# Strand and helix contacts in a minibinder for a DUF6917 domain-containing protein

The starting design is a 65-residue minibinder that lays a strand and a helix against its target, a DUF6917 domain-containing protein. All structures and binding outcomes described here come from prediction, and none has been measured.

Target sequence: MKPSGADAKLSDQPRVEPHDGGILDTKAPYYAKRPVPGVVVAVLDARAKARRLELTVHPSRAILKGEVHELLATDEAEARRNAIVNRVSYLACVEITKSGMVLIHDRVVVKGRTLGHVIGFDETHAPNHANIVIRIAGEFRTGRELGLELEDEVSFEMEAGPVNIFD

Starting binder sequence: SEYPSARLLYEPRKGLSKKIRDFISSMIDARAEEALEEAKEGLGASKEEIEAAKKRAKEILAKAQ

Co-folded model of the target and the binder:
């Protein structure tokens, strides 16, 4: 934890760092991004075990309303941006309903359940360059197997607590 | 030790715009090409299974008009 400076009256009061282990003061809205919502427009049901998916180096992606993104999952513990992912499952095509930023480590939430966290983006297959890859929170399942349904709202929500988007 | 990539599209929304239908169609093509590359390396489904899965996915998409 880093101590606050001598400028306490300059509104450094609500923050305590580092926030690892639950000491994060969540009253810092100037650093938060709003959730990015989308809706499931197609449910997918496929896997690959040797995909050699090259995730980009970028820790974030600006996403516009009306864009469609393919949502993929992996269970590989070493998966991260700027890495190769081999085990993937295909979850859904999601149409974005409000523009915003999707960050590495964002929670991906459907019906109040966290499916996983964003680990990177894939641009290997234009025009599908807007693929979003998550590390699955539970068992390695496809969109059909997870029970995703058409019109389900998918939300990309900033993770509570400290995150390192440059990781 | 992974499942083969034999089925792509499970269920598309009906009444999709041309833009979204084109995206899904392109995704089906890309996934079939990926599966064929795995098949050349002895992984996953056979070429015949992949082509049948691609055809089925395109039929599912077409019926969702």
């Amino acid at each position: 934890m880093k101590p606050s400076g001598a400028d306490a009256k300059l509104s450094d009061q609500p923050r305590v760092e580092p926030h690892d282990g639950g000491i994060l003061d969540t009253k810092a809205p100037y650093y938060a991004k709003r959730p990015v919502p989308g809706v499931v427009v197609a449910v997918l049901d496929a896997r690959a075990k040797a995909r050699r998916l090259e995730l980009t180096v970028h820790p974030s992606r600006a996403i516009l309303k009306g864009e469609v993104h393919e949502l993929l999952a992996t269970d590989e513990a070493e998966a991260r941006r700027n890495a190769i992912v081999n085990r993937v499952s295909y979850l859904a095509c999601v149409e974005i309903t409000k523009s915003g930023m999707v960050l590495i480590h964002d929670r991906v939430v459907v019906k109040g359940r966290t499916l996983g966290h964003v680990i990177g983006f894939d641009e290997t297959h234009a025009p599908n360059h807007a693929n979003i890859v998550i590390r699955i929170a539970g068992e390695f399942r496809t969109g059909r197997e997870l029970g995703l349904e058409l019109e389900d709202e998918v939300s990309f929500e900033m993770e509570a607590g400290p995150v390192n988007i440059f990781d | 030790s992974e499942y083969p990539s034999a089925r792509l599209l499970y269920e598309p929304r009906k009444g999709l715009s041309k833009k979204i239908r084109d995206f899904i169609s392109s995704m089906i093509d890309a996934r079939a090409e990926e599966a064929l590359e795995e098949a050349k390396e002895g992984l996953g489904a056979s070429k015949e299974e992949i082509e049948a899965a691609k055809k089925r996915a395109k039929e599912i998409l077409a019926k969702a008009q």

From Arg7 to Arg13, the binder's strand and adjoining loop form backbone hydrogen bonds with the target strand spanning Val41 to Ala46. The binder's helix rests Ile20, Phe23 and Met27 on a surface that includes target Leu44, Val68 and Cys93. Farther along, its Arg31 and Glu34 form salt bridges with target Glu70 and Arg51, respectively.

Each trial makes substitutions in the best binder so far, called the reference.

## The N-terminal loop, the strand and the helix face

The first trial makes E2M, at a loop glutamate that only grazes target Lys49. In this model, the substitution appears to leave binding no better or worse. Methionine finds no lasting contact, suggesting that the position contributes little.

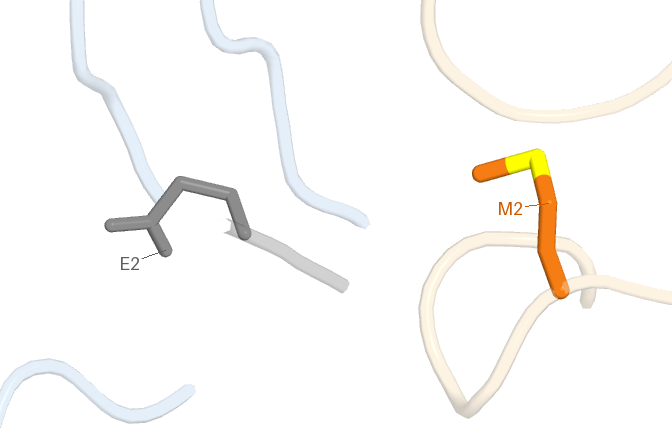
E2M, with the old binder laid onto the new pose, the old side chain gray and the new one orange; target residues, blue in close-ups, are too distant to be drawn here. Only one of the repeated predictions is pictured each time, with dashes for its possible hydrogen bonds; the text counts only contacts that most of the models share.

I20T replaces a helix isoleucine resting against target Val68 and Glu95. With it in place, predicted binding is stronger, and the variant becomes the reference. Threonine contacts target Val41 and Val68 and hydrogen-bonds to Glu95. Its methyl and hydroxyl groups probably suit this boundary between nonpolar and charged surface.

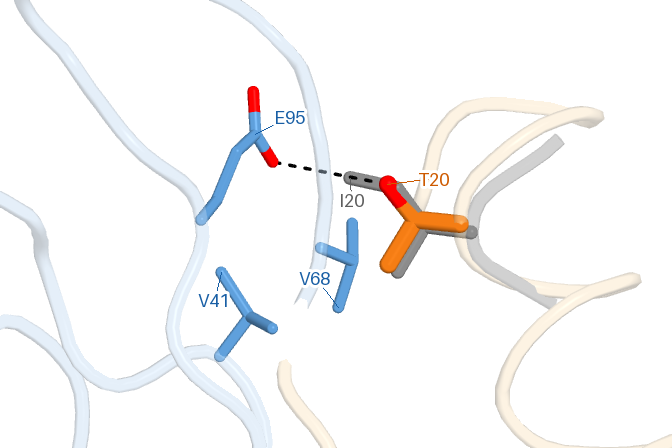
I20T beside target Val41, Val68 and Glu95.

Y3P/E11G changes Tyr3, now lying against target Lys49, and Glu11, which pairs with the backbone of target Val43 and contacts Leu150. Set against the reference, the variant is computed to bind far less well. Pro3 meets target Arg47, while Gly11 loses the backbone bond. Flexible glycine may loosen the strand, although the two effects are not separated.

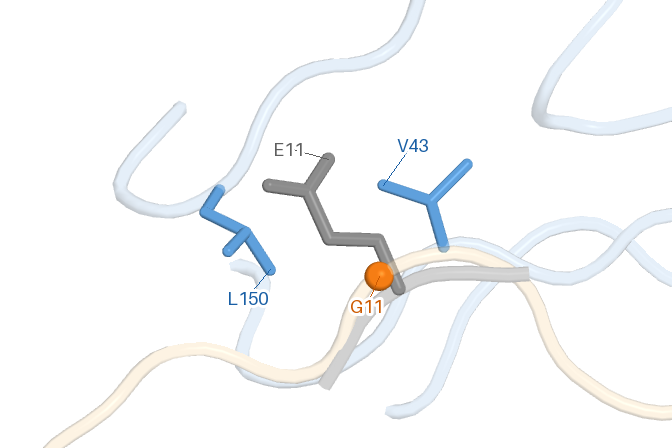
E11G with target Val43 and Leu150.

I24Y enlarges a helix residue in marginal contact with target Ala42 and Cys93. Predicted binding trails that of the reference by a wide margin. The variant cannot be placed reliably on the target, so crowding by the ring is only a possible explanation.

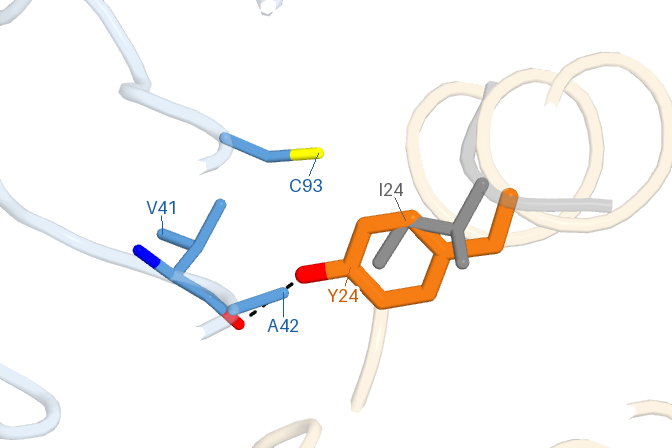
I24Y with target Val41, Ala42 and Cys93.

F23Q/M27Y alters two helix residues that share target Glu70, Cys93 and His129, with Phe23 also covering target Val68 and His69, and Met27 reaching target Leu44. In this model, the pair appears to weaken binding. Gln23 retains only target Val68, while Tyr27 hydrogen-bonds to the target backbone at Val68, Glu70 and Ala130. The new polar bonds may not repay the lost hydrophobic packing.

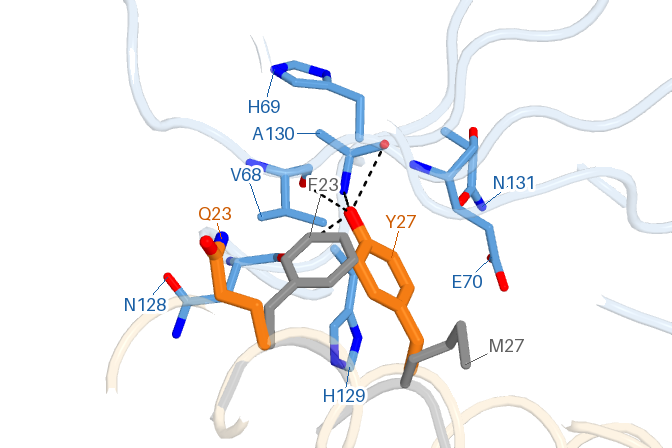
F23Q/M27Y among target Val68, His69, Glu70, His129 and Ala130.

Y10L/F23N changes the same phenylalanine along with Tyr10, which pairs with the backbone of target Val43 and lies against Val43 and Arg144. With both in place, modelled binding is much weaker. Leu10 contacts target Ala42, and backbone pairing disappears at binder positions 8 and 10. Asn23 touches target Val68 and hydrogen-bonds to Asn128 but covers less surface than the ring did. Either loss could be responsible.

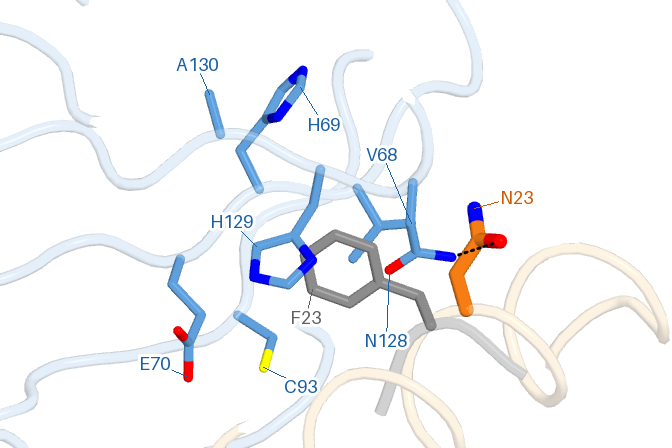
F23N with target Val68, His69, Cys93, Asn128 and His129.

## The strand pairing and its flanks

E11P acts alone on the glutamate that meets target Val43 and Leu150. Compared with the reference, its predicted binding is far inferior. The backbone bond to target Val43 disappears, as does that between binder Leu8 and target Asp45. Proline lacks an amide hydrogen and restricts the backbone, which plausibly disrupts pairing beyond its own position.

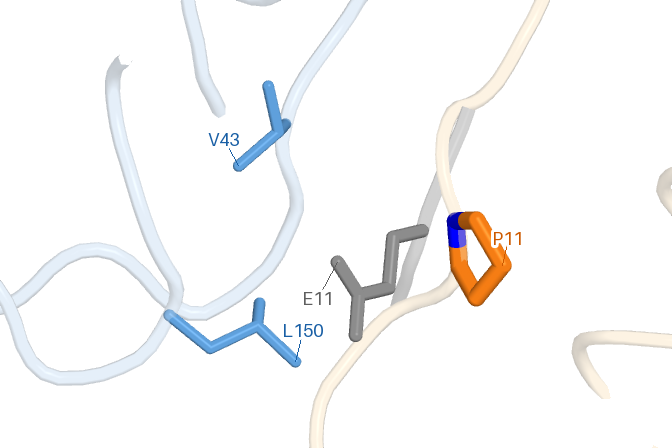
E11P with target Val43 and Leu150.

L9Y replaces a strand leucine that lightly brushes target Ala42, Val43 and Leu44. Computed binding falls far behind that of the reference. No dependable pose emerges, and the contacts leave the loss unexplained.

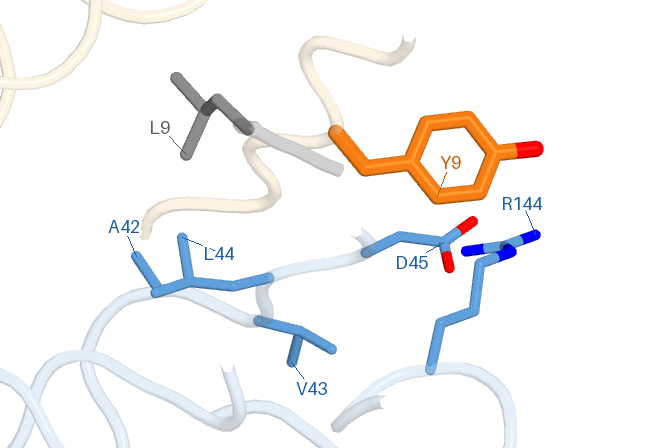
L9Y with target Ala42 through Asp45 and Arg144.

E2Y/Y3W changes two loop residues that both lean on target Lys49 in the reference. In this model, binding appears essentially unchanged. The new rings only skim the target around Arg47 and Lys49, probably burying too little surface to matter.

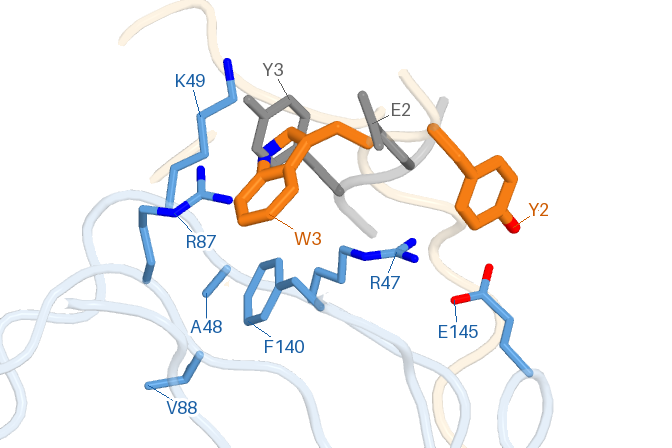
E2Y/Y3W, with the old binder laid onto the new pose, near target Arg47, Ala48 and Lys49.

E38D shortens a helix glutamate at the fringe of target Ala50 and Arg51. With it in place, predicted binding is about the same. Aspartate forms a salt bridge with target Arg52, but such a peripheral pair may gain little over contact with water.

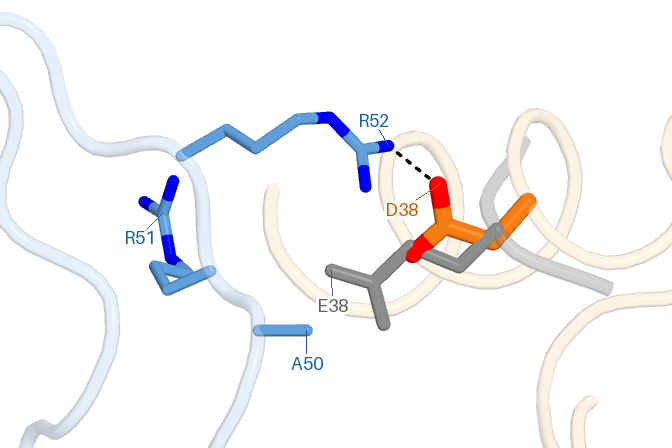
E38D with target Ala50, Arg51 and Arg52.

Y10M removes the ring lying against target Val43 and Arg144. Set against the reference, the variant is predicted to be inferior. Methionine holds no stable contact, and binder positions 8 and 10 lose their backbone bonds to the target. The ring may therefore help hold the strand in place.

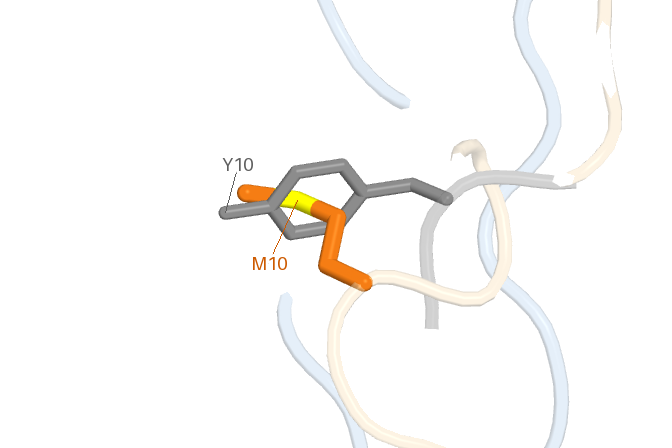
Y10M, with the old binder laid onto the new pose and no target residue near enough to be drawn.

K19R/A30V alters Lys19, which hydrogen-bonds to the backbone of target Gly66, and Ala30, which touches target His125. Modelled binding resembles that of the reference. Arg19 loses the bond, while Val30 reaches target His129 as well as His125. These effects may be small or may cancel.

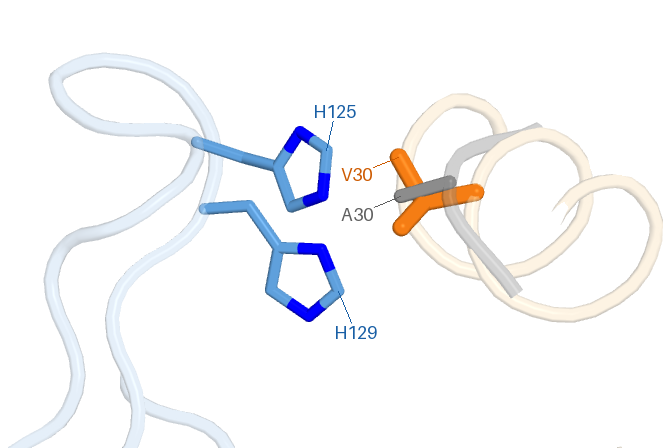
A30V with target His125 and His129.

Y10H again replaces the tyrosine beside target Val43 and Arg144. In this model, the binder appears neither better nor worse at binding. Histidine preserves both the packing and the backbone bond. Since leucine and methionine do not, a flat aromatic ring seems to be the relevant feature.

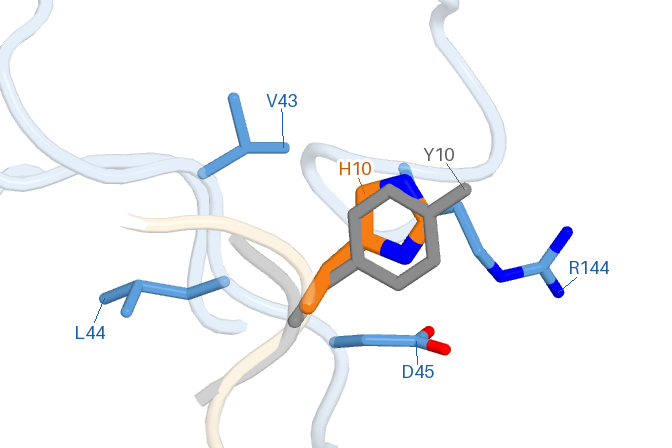
Y10H with target Val43, Leu44, Asp45 and Arg144.

## The helix ends and the connecting loop

T20W/E38D changes the threonine that meets target Val41, Val68 and Glu95, together with the glutamate near target Ala50 and Arg51. With this pair, expected binding is much weaker. Trp20 keeps the same neighbours but loses the hydrogen bond to target Glu95, and Asp38 makes only slight contact. Because E38D alone is neutral, tryptophan is the likelier cause, perhaps through its bulk.

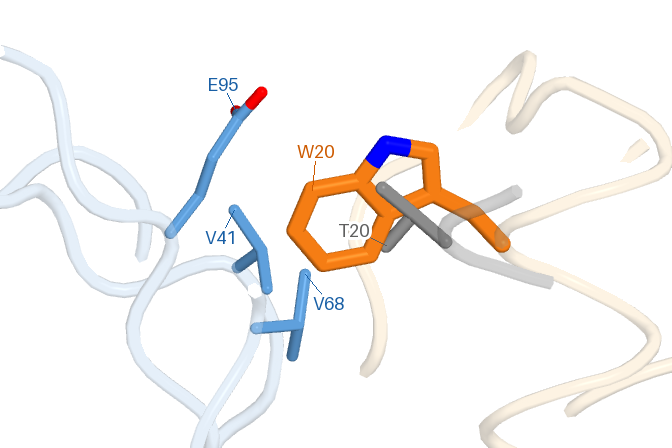
T20W with target Val41, Val68 and Glu95.

P12V/E41R replaces a strand proline that grazes target Val41, Ala42 and Leu150, and a helix glutamate with no persistent partner. Against the reference, predicted binding is superior, and both substitutions are carried forward. Val12 settles against target Ala42, while Arg41 just reaches target Ala50 and Arg52. Valine's preference for strands is a plausible reason, but neither change is tested alone.

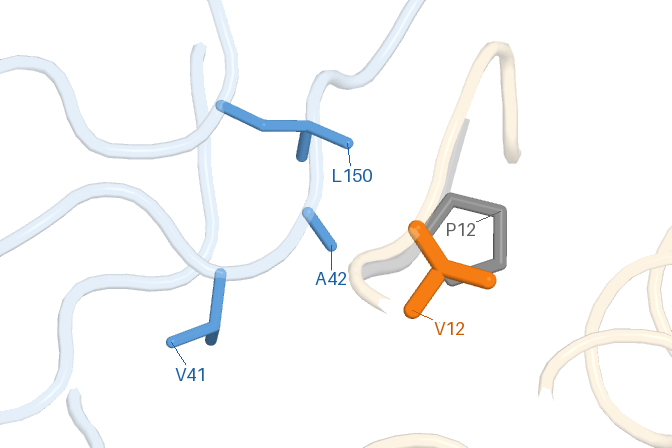
P12V with target Val41, Ala42 and Leu150.

R13K/A30N changes Arg13, which pairs with the backbone of target Val41 and forms salt bridges with Glu95 and Glu151, and Ala30, beside target His125. Computed binding surpasses that of the reference, and this variant takes its place. Lys13 keeps the backbone bond and touches target Glu151, though without the salt bridges in this pose, and Asn30 still meets target His125. These contacts do not explain the gain.

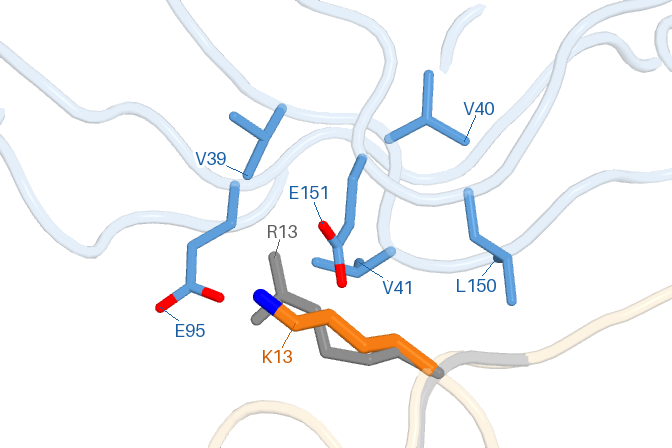
R13K with target Val41, Glu95, Leu150 and Glu151.

## Around target Asp45, Tyr90 and His125

R7N replaces an arginine that forms a salt bridge with target Asp45 but lies near the positive target Arg144. In this model, the substitution appears to make no difference to binding. Asparagine hydrogen-bonds to target Asp45, so lost attraction and relieved repulsion may balance.

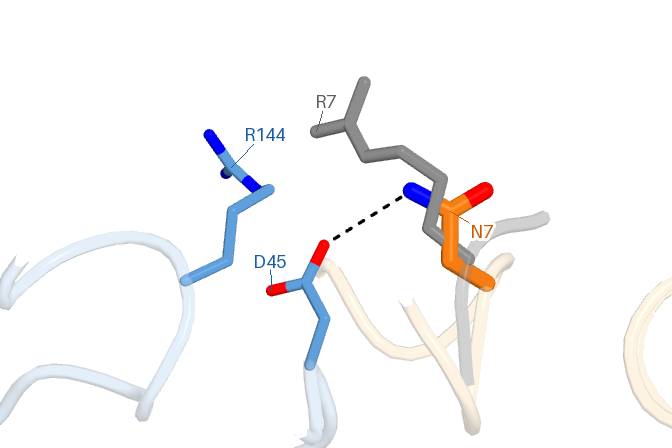
R7N with target Asp45 and Arg144.

R31W replaces a helix arginine that pairs with target Glu70, rests on Tyr90 and sits close to the like charge of Arg51. With tryptophan in place, predicted binding is stronger, and the variant becomes the reference. The indole lies against target Ala46 and Tyr90, and binder Leu8 regains contact with that tyrosine. Nonpolar packing and reduced repulsion probably outweigh the lost salt bridge.

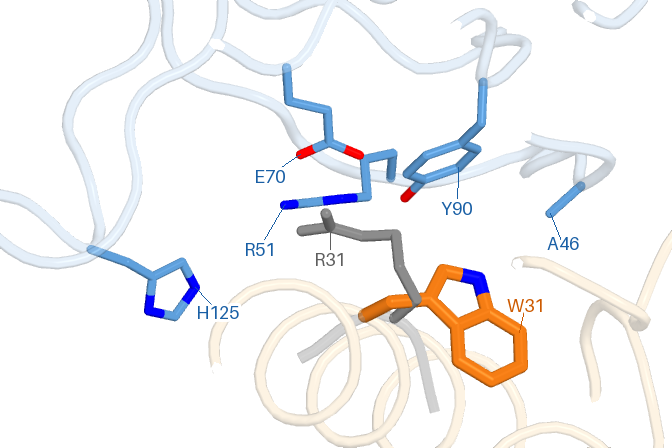
R31W with target Ala46, Arg51, Glu70 and Tyr90.

R7N/N30L changes the arginine paired with target Asp45, and Asn30, which now touches target His125 and hydrogen-bonds to His129. Predicted binding resembles that of the reference, which is retained. Asn7 makes only faint contact, while Leu30 lies against both histidines, suggesting that the hydrogen bond there is dispensable.

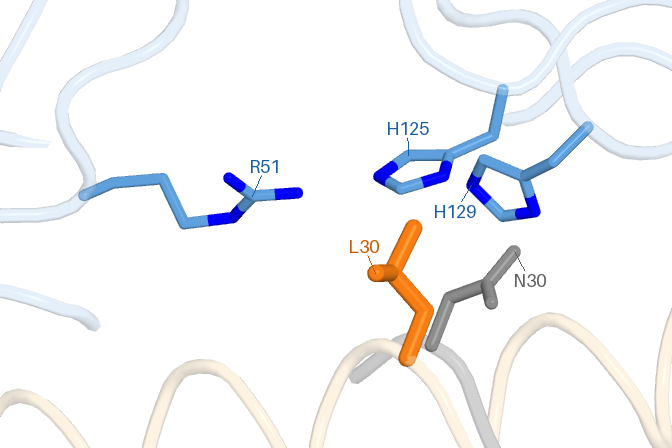
N30L with target Arg51, His125 and His129.

## The interface as a whole

The best design carries P12V/R13K/I20T/A30N/R31W/E41R and is predicted to bind far better than the starting design.

Final binder sequence: SEYPSARLLYEVKKGLSKKTRDFISSMIDNWAEEALEEAKRGLGASKEEIEAAKKRAKEILAKAQ

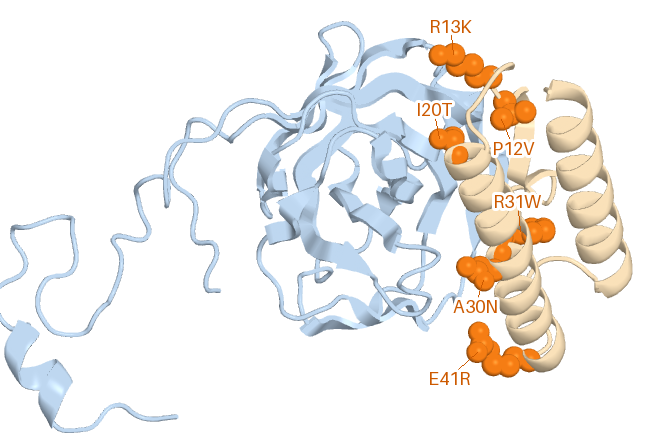
The final complex, with the target pale blue, the binder pale orange and side chains that differ from the start as orange spheres.

The predictions favor a binder whose strand stays paired with the target from Val41 to Asp45. They prefer an aromatic ring at binder position 10, against target Val43 and Arg144, and a strand-compatible residue at 11. On the helix, they favor small, partly polar Thr20, hydrophobic Phe23 and Met27 over target Cys93, and Trp31 against target Ala46 and Tyr90. Thr20 no longer hydrogen-bonds to target Glu95 in the final model, so its size may matter as much as its hydroxyl. The binder's Val12 with Arg41, and Lys13 with Asn30, are supported only as pairs.

The changes to avoid, on these predictions, are proline and probably glycine at binder position 11, tyrosine at 9 or 24, loss of the ring at 10 and, judging from paired substitutions, tryptophan at 20 or a polar amide at 23. Binder positions 2, 7, 19 and 38 tolerate the substitutions tried. Overall, this target appears to reward backbone pairing and well-fitted packing more than individual salt bridges.